# Mutational analysis of a nanobody against a Sulfobacillus VOC family protein

The target was a VOC family virulence protein from Sulfobacillus, modelled with the sequence: MTPKNVDHLVLEVRDMEKSLAFYCGLLGLPAERLDLFQQGQAPFVSVRAGTTLVDLFPSDNPSAGPPHFCVEFSDPIEEIIAALKAHGIDPGKPKPRFGARGTGLSVYVYDPDGHQVEIRTYHA

The starting binder was a 114-residue nanobody (VHH): QVQLVESGGGLVQAEGSLRLSCLVSGDIFRLGLVGWYRQAPGKQREFVARIMTSTYIYYADSVRGRFTISKDNSKKTLYLQMGSLQPEDTAVYYCRLVFYDDYWGQGTQVTVSS

A model of the two together, with the target as the first chain:
């Protein structure tokens, strides 16, 4: 068998509007199938990070999900921190972390349901 | 592997009530979009009601106010409480679950006599 990519991952969310404000509004991940979801024709909305989807399933009692997951950004770490702070999020001090393209700088934030999201850049 | 089994259909007089149940085998019930469709003789299958969560509930105009959809995740069971039934509600009622794939039950007959 020949693996290619992580195709998608799944998160349960209590309030779709709050989750989309976080993933789309703050993090800039474009939504897919939002119109079908709003019409009651799809069970979830996806947000896209490159070739990978994060599927957001509404749930009255969200499960914990993964311990965290990581999204890569092309921005310098200082611009990432400034954007997070402009939205009232202090991510703390960036840390060097091993990842898919070697060592990069990461900060950690939480979505509205408590899912931990690692924000990573390889921009020097 | 995922199976949907409807029950609770039968014969009822006009203005009567009936409660349909759909038992779903599979863990995807909790996250799926689950609903009821119906097909009268000689007509196309039509949407009746759908539910994802307590906040995302949808009804066809023809049943709004008379039918109530609900689900019990612990029992993996979808319900349709039908009230003020009319002869026009006579149909085979199908349970449907949409996840990544689309799943249908075999249906249960509801007959409303005048």
């Amino acid at each position: 068998m020949t693996p290619k990519n992580v195709d998608h991952l799944v998160l349960e969310v209590r309030d779709m509007e709050k989750s989309l404000a976080f993933y789309c509004g703050l993090l800039g991940l474009p939504a897919e199938r939002l119109d079908l979801f709003q019409q009651g024709q799809a069970p979830f909305v996806s947000v896209r990070a490159g070739t990978t989807l994060v599927d957001l399933f509404p749930s009255d009692n969200p499960s914990a999900g993964p311990p965290h997951f990581c999204v890569e950004f092309s921005d310098p770490i200082e611009e990432i921190i400034a954007a997070l702070k402009a939205h009232g999020i202090d991510p703390g001090k960036p840390k060097p972390r091993f990842g898919a393209r070697g060592t990069g700088l990461s900060v950690y934030v939480y979505d509205p349901d408590g899912h931990q999201v690692e924000i990573r850049t390889y921009h020097a | 592997q995922v199976q949907l089994v409807e029950s609770g259909g039968g014969l009822v007089q006009a203005e009567g009530s009936l409660r349909l149940s759909c038992l779903v085998s599979g863990d995807i019930f909790r996250l799926g979009l689950v609903g009821w469709y119906r097909q009268a003789p000689g007509k196309q299958r039509e949407f009746v009601a759908r539910i994802m969560t307590s906040t995302y509930i949808y009804y066809a105009d023809s049943v709004r106010g008379r039918f109530t959809i609900s689900k019990d995740n612990s029992k993996k069971t979808l319900y349709l409480q039908m009230g003020s039934l009319q002869p026009e509600d006579t149909a085979v009622y199908y349970c449907r679950l949409v996840f990544y794939d689309d799943y249908w039950g075999q249906g249960t007959q509801v007959t409303v006599s005048s």

Residues are numbered sequentially along each chain, without an antibody numbering scheme. The target site combined a nonpolar patch (Phe37, Pro43, Phe44, Phe57 and Pro58) with acidic side chains (Glu12, Asp55 and Asp60) and the loop backbone around Gly40. All three of the nanobody's complementarity-determining regions (CDRs) contacted it.

All structures and changes in binding described here came from computation, with none measured experimentally. Each variant was built on and compared with the baseline, the best design up to that point.

## 1. Y100M

In the starting binder, Tyr100 of CDR3 hydrogen-bonded to target His8 and Asp55 and lay against Phe44 and Phe57. Replacing it with methionine was predicted to diminish binding greatly. The variant could not be placed reliably on the target, probably because methionine offers neither a ring for the phenylalanines nor a hydroxyl for the polar partners.

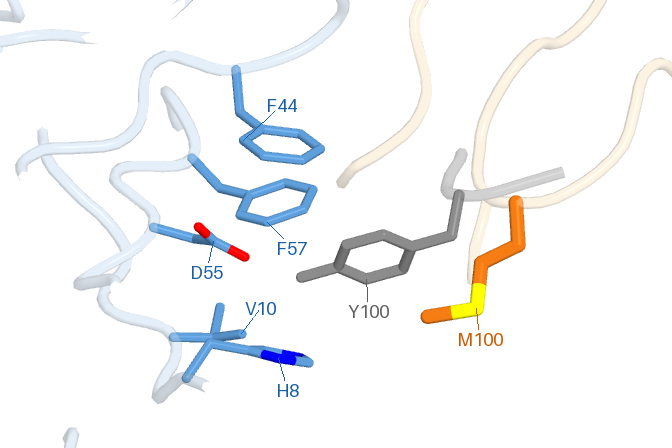
Y100M, with the old side chain in gray, the new one in orange, and target His8, Phe44, Asp55 and Phe57 in blue. Only one of the repeated predictions is pictured each time, with dashes for its possible hydrogen bonds; some don't hold up in repeat predictions, and the text doesn't count them.

## 2. I28T/M52V

Ile28 in CDR1 had no persistent target contact, whereas Met52 in CDR2 rested on target Phe37 and Pro43. Predicted affinity increased with the double mutation, and it became the baseline. Thr28 also lacked a steady partner, but Val52 met target Pro58, and binder Tyr56 gained a hydrogen bond to the backbone of target Met16. The shorter valine may have let CDR2 settle more closely, although neither mutation was tested alone.

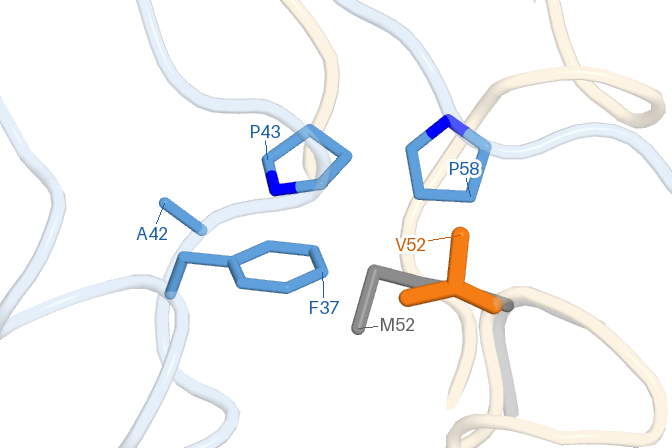
M52V beside target Phe37, Pro43 and Pro58.

## 3. L31I/T53Q

This variant altered Leu31 in CDR1, which touched target Glu12 and Phe57, and Thr53 in CDR2, which touched Pro58 and Ser59. It was far inferior by the score and gave no dependable complex. Either isoleucine's branching near the backbone or glutamine's extra length could have spoiled a close fit.

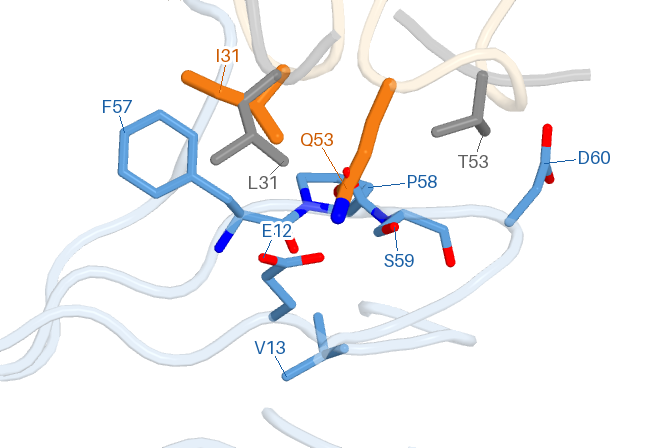
L31I/T53Q laid onto the earlier design's pose, with target Glu12, Phe57, Pro58 and Ser59.

## 4. V52E/F99R

Charged residues replaced Val52, which sat against target Pro58, and CDR3 Phe99, which sat against target Phe57. Predicted affinity decreased sharply, and the binding orientation became uncertain. Burying a charge against nonpolar rings is costly, so either mutation may have been responsible.

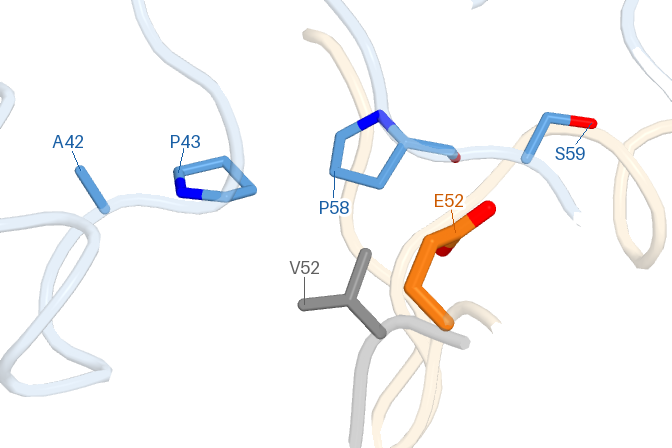
V52E near target Pro43, Pro58 and Ser59.

## 5. F99L

Phe99, the CDR3 neighbour of target Phe57, was next changed on its own to leucine. The mutation was predicted to diminish binding. Leu99 still reached Phe57, but binder Tyr100 lost its hydrogen bond to target Asp55. This suggested that the ring at position 99 helped position the adjacent tyrosine, a role that hydrophobicity alone did not fill.

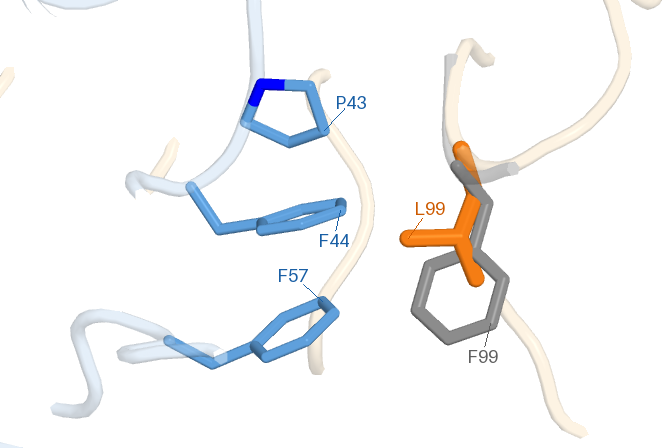
F99L with target Pro43, Phe44 and Phe57.

## 6. V52Y/T53K

Two CDR2 residues were enlarged together: Val52, in contact with target Pro58, and Thr53, in contact with Pro58 and Ser59. The result was much inferior by the score, with no trustworthy bound arrangement. Crowding around the proline was a plausible cause, though the two effects could not be separated.

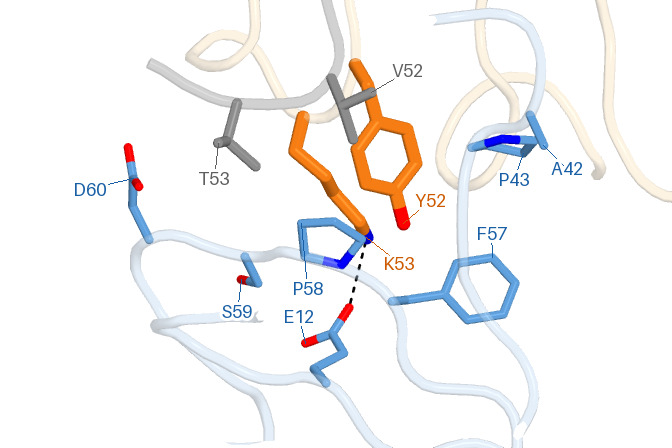
V52Y/T53K among target Pro43, Phe57, Pro58 and Ser59.

## 7. R30L/L33F

Within CDR1, Arg30 formed a salt bridge with target Glu12, and Leu33 lay along the target loop of Gln41, Ala42 and Pro43. Mutating them to leucine and phenylalanine produced a large decrease in predicted affinity. New contacts could not be assigned, but the variant had given up a charge pair and may also have pushed too bulky a ring against the loop.

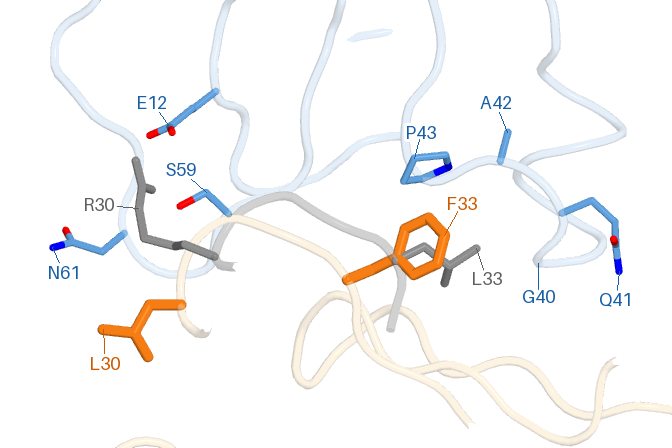
R30L/L33F with target Glu12, Gln41, Ala42 and Pro43.

## 8. L33D/R50N

Leu33, on the same target loop, became aspartate, while asparagine replaced CDR2 Arg50, a hydrogen-bond donor to the backbone of target Gln39 and Gly40. The pair was predicted to diminish binding severely, and no convincing complex emerged. Asparagine was probably too short to reproduce arginine's bonds, and aspartate would be a poor substitute for leucine's nonpolar surface.

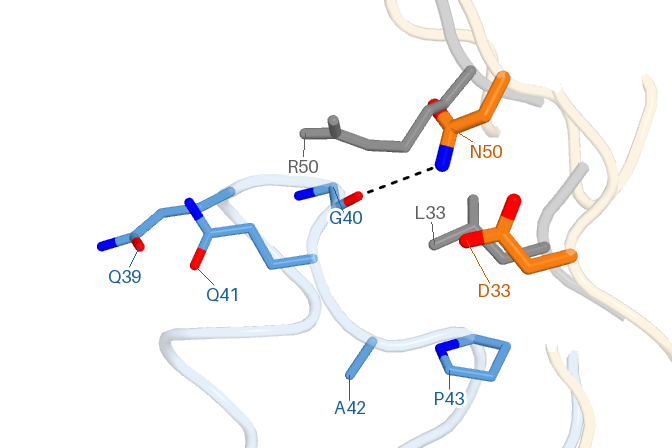
L33D/R50N along the target segment from Gln39 to Pro43.

## 9. S54N/Y56F

In CDR2, Ser54 bonded to target Asp60 through both backbone and side chain, and Tyr56 bonded to the target Met16 backbone while touching Phe37 and Pro58. With asparagine and phenylalanine in their places, predicted affinity decreased steeply. The model left the binder's position unresolved. Both mutations removed a hydroxyl, suggesting that at least one of these groups mattered.

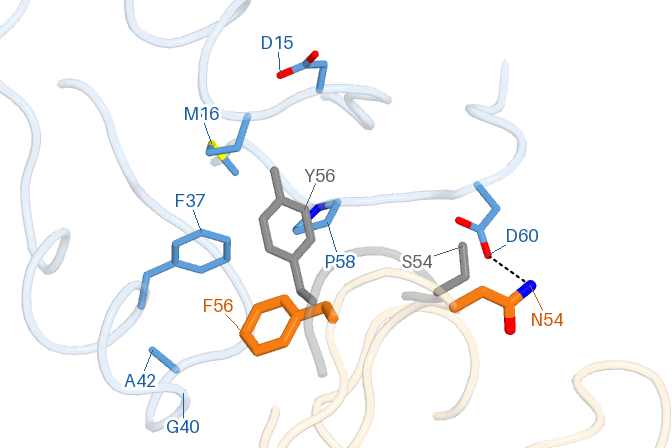
S54N/Y56F near target Met16, Phe37, Pro58 and Asp60.

## 10. T55R/V98M

Thr55 in CDR2 had no regular partner, and Val98 in CDR3 only grazed target Gln41 and Pro43. Their replacement by arginine and methionine was predicted to boost binding, and both mutations were carried forward. Arg55 lay against target Asp15 and formed a salt bridge with it, while Met98 contacted Gln41. The longer side chains apparently extended the interface without sacrificing an established anchor, though their separate contributions remained unknown.

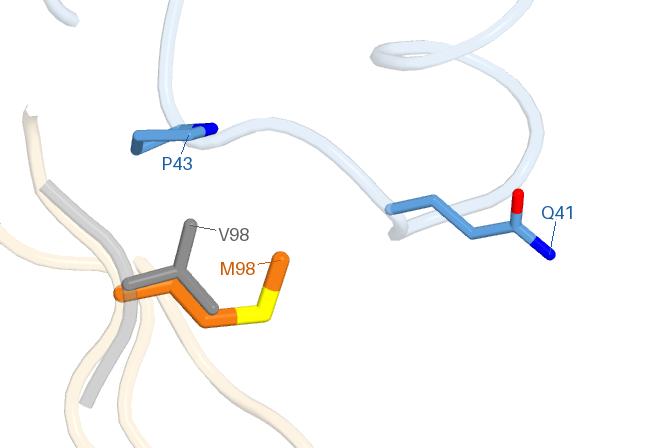
V98M beside target Gln41 and Pro43.

## 11. R30G/L31G

Glycines replaced Arg30, the salt-bridge partner of target Glu12, and Leu31, which leaned on Glu12 and Phe57. By the score, this variant was far inferior. Gly30 made no lasting contact and Gly31 merely brushed target Pro43, while binder Tyr100 lost its interactions with target Asp55 and Phe57. These CDR1 side chains may therefore have helped keep CDR3 seated as well.

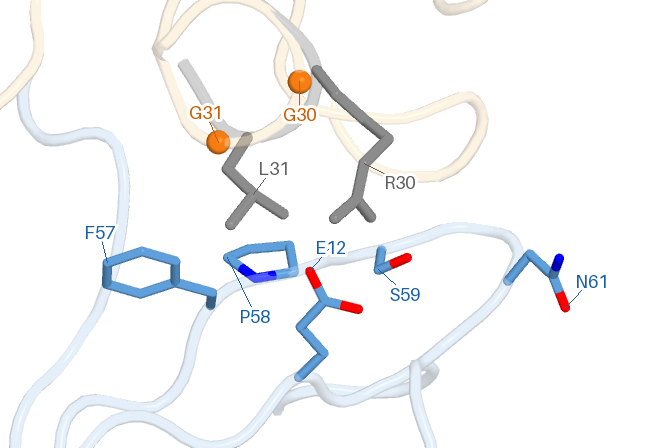
R30G/L31G with target Glu12, Phe57 and Pro58.

## 12. Y58D

Binder Tyr58 in CDR2 hydrogen-bonded to the backbone of target Phe37 and covered Gln39 and Gly40. Predicted affinity decreased when it became aspartate. Asp58 found no stable contact, and binder Arg50 lost its bond to target Gly40. Aspartate was presumably too short to span the gap, and its charge may have diverted the arginine.

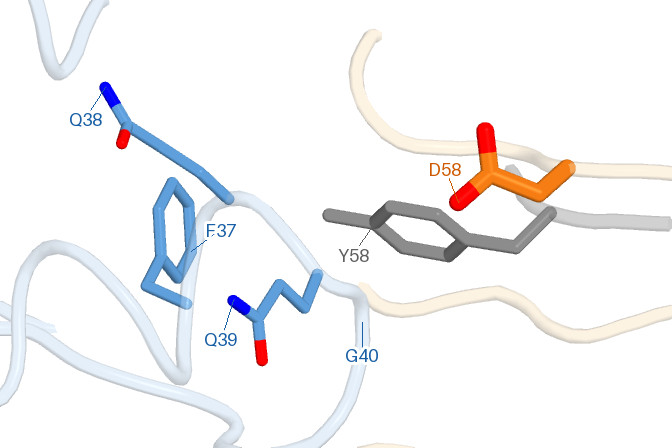
Y58D facing target Phe37, Gln38, Gln39 and Gly40.

## 13. R30A/Y100F

Arg30, paired with target Glu12, was shortened to alanine, and phenylalanine replaced Tyr100, which bonded to target Asp55 and touched Phe44 and Phe57. Together they were predicted to diminish binding greatly, leaving no reliable docking geometry. Keeping the ring apparently could not offset the removal of both polar interactions, but the hydroxyl's own value was not isolated.

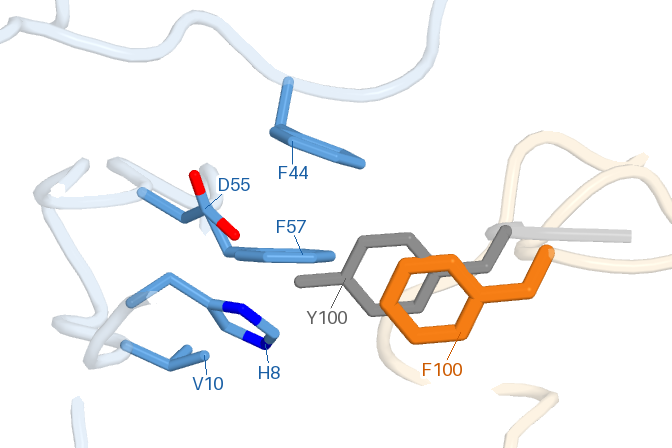
Y100F among target His8, Phe44, Asp55 and Phe57.

## 14. L31I/Y56I

Isoleucine was substituted for Leu31, next to target Glu12 and Phe57, and for Tyr56, which engaged target Met16, Phe37 and Pro58. A large decrease in predicted affinity followed, and the complex was too uncertain to interpret. Losing tyrosine's ring and hydroxyl could explain this, although L31I had also appeared in variant 3 and may have carried its own cost.

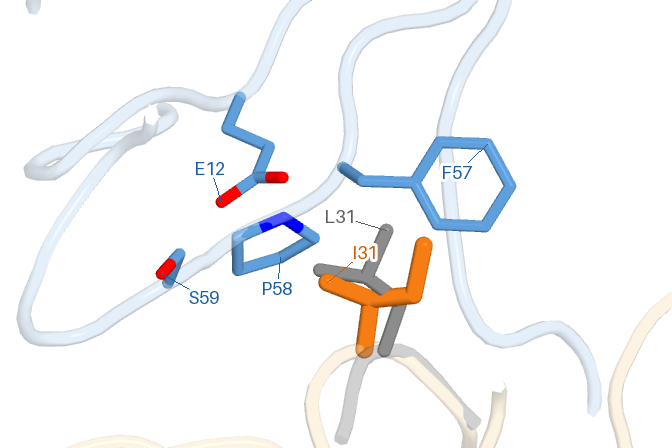
L31I beside target Glu12, Phe57 and Pro58.

## 15. G32I/R50L

Gly32 in CDR1 made only glancing contact with target Pro43, while Arg50 bonded to the backbone of target Gln39 and Gly40. The variant with isoleucine and leucine at these positions was greatly inferior by the score and lacked a well-defined binding mode. Leucine's side chain cannot donate hydrogen bonds, and the bulk added at position 32 may have distorted CDR1.

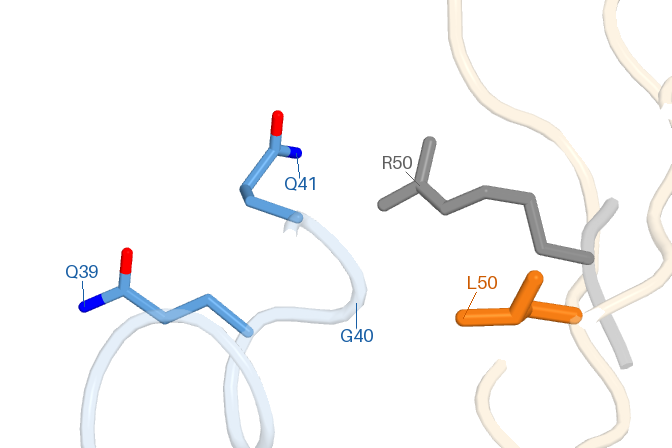
R50L near target Gln39, Gly40 and Gln41.

## 16. R30V

Here Arg30, with its salt bridge to target Glu12, was the only residue mutated. Valine was predicted to diminish binding strongly. Val30 had no consistent target contact, and no other interaction was seen to disappear. This isolated the importance of Arg30, most likely through its charge pair, and agreed with the earlier double mutants carrying leucine, glycine or alanine there.

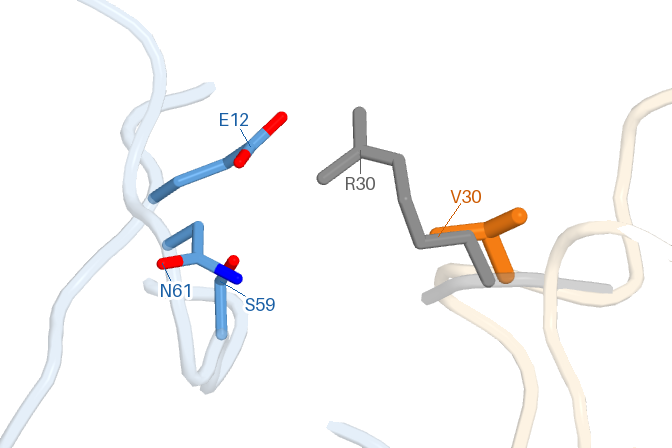
R30V with target Glu12, Ser59 and Asn61.

## 17. T53S

Changing Thr53 to serine removed a methyl group from a residue lying against target Pro58 and Ser59. Predicted affinity increased, and the variant became the baseline. Ser53 kept both contacts, and binder Tyr56 now also packed against target Met16. The smaller residue probably allowed CDR2 a closer fit, consistent with the poor results of the pairs containing glutamine or lysine at this position.

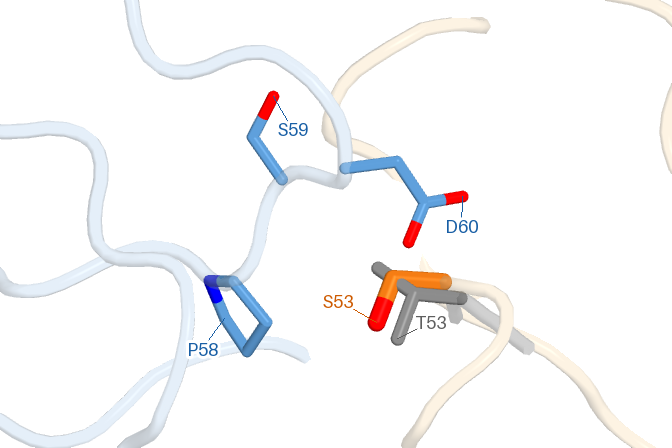
T53S beside target Pro58, Ser59 and Asp60.

## 18. S54G

Ser54, which held target Asp60 through backbone and side-chain hydrogen bonds, was reduced to glycine. The variant was inferior by the score. Gly54 retained only the backbone bond, so the missing hydroxyl was the likeliest cause, perhaps together with greater loop flexibility.

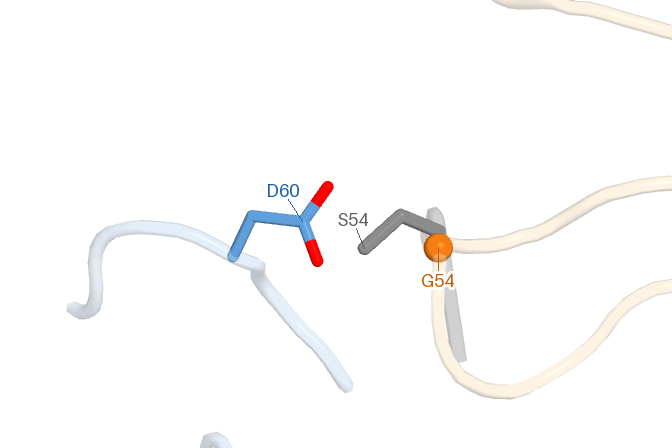
S54G next to target Asp60.

## 19. V52T/S53T

Threonine replaced both Val52, against target Pro58, and Ser53, against Pro58 and Ser59. Predicted affinity decreased greatly, and no credible placement was found. Because earlier baselines had accommodated Thr53, albeit less well than serine, the size of the loss pointed to the new polar group at position 52 or to the combination.

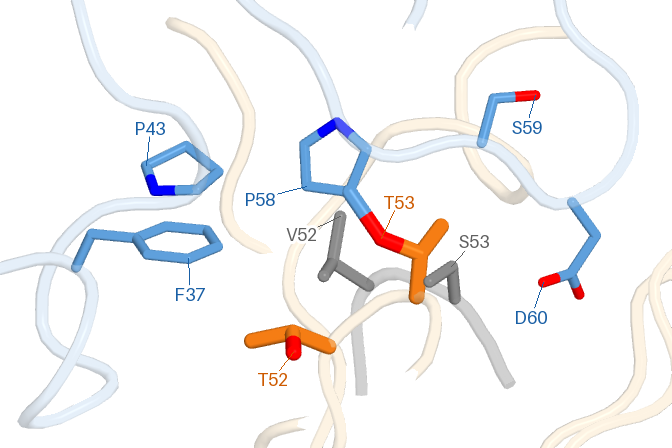
V52T/S53T with target Phe37, Pro43, Pro58 and Ser59.

## The final design and the preferences of the site

The best design carried I28T/M52V/T53S/T55R/V98M. It was far superior to the starting nanobody by the score, and its interface was predicted with moderate confidence.

Its sequence was: QVQLVESGGGLVQAEGSLRLSCLVSGDTFRLGLVGWYRQAPGKQREFVARIVSSRYIYYADSVRGRFTISKDNSKKTLYLQMGSLQPEDTAVYYCRLMFYDDYWGQGTQVTVSS

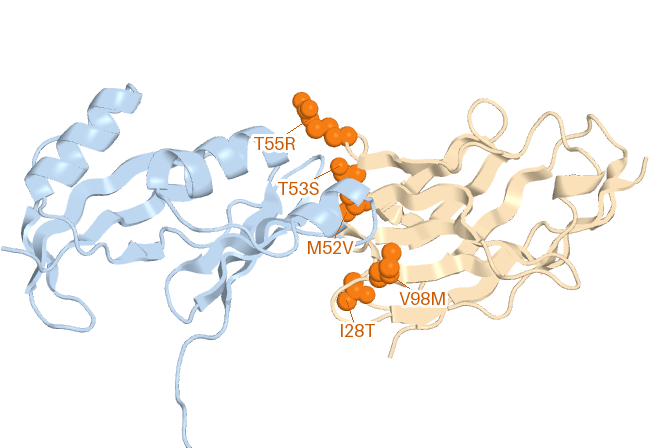
The final complex, with the target in pale blue, the binder in pale orange, and side chains differing from the start as orange spheres.

The predictions favored a binder that covered the target's nonpolar patch while pairing with the surrounding acids. Binder Arg30 formed a salt bridge with target Glu12, and Arg55, introduced together with Met98, formed another with Asp15. The hydroxyls of binder Ser54 and Tyr100 bonded to target Asp60 and Asp55, respectively. Among single mutations, those at Arg30 and Tyr100 cost the most.

Aromatic residues were favored at binder positions 99 and 100 against target Phe57, and tyrosines at 56 and 58 combined packing with bonds to the target backbone. Binder Leu31 and Leu33 supplied nonpolar contact, and Arg50 reached the backbone of target Gln39 and Gly40, although the evidence for these three and Tyr56 came only from paired mutations. Beside target Pro58, small side chains fared best, with valine at binder position 52 and serine at 53.

The predictions argued against bulk or charge at positions 52 and 53, charged residues on the nonpolar patch, and removal of the interface's arginines, rings or hydroxyls. Gains came from variants that trimmed CDR2 near the proline or lengthened residues that had made little contact, while leaving the anchors in place.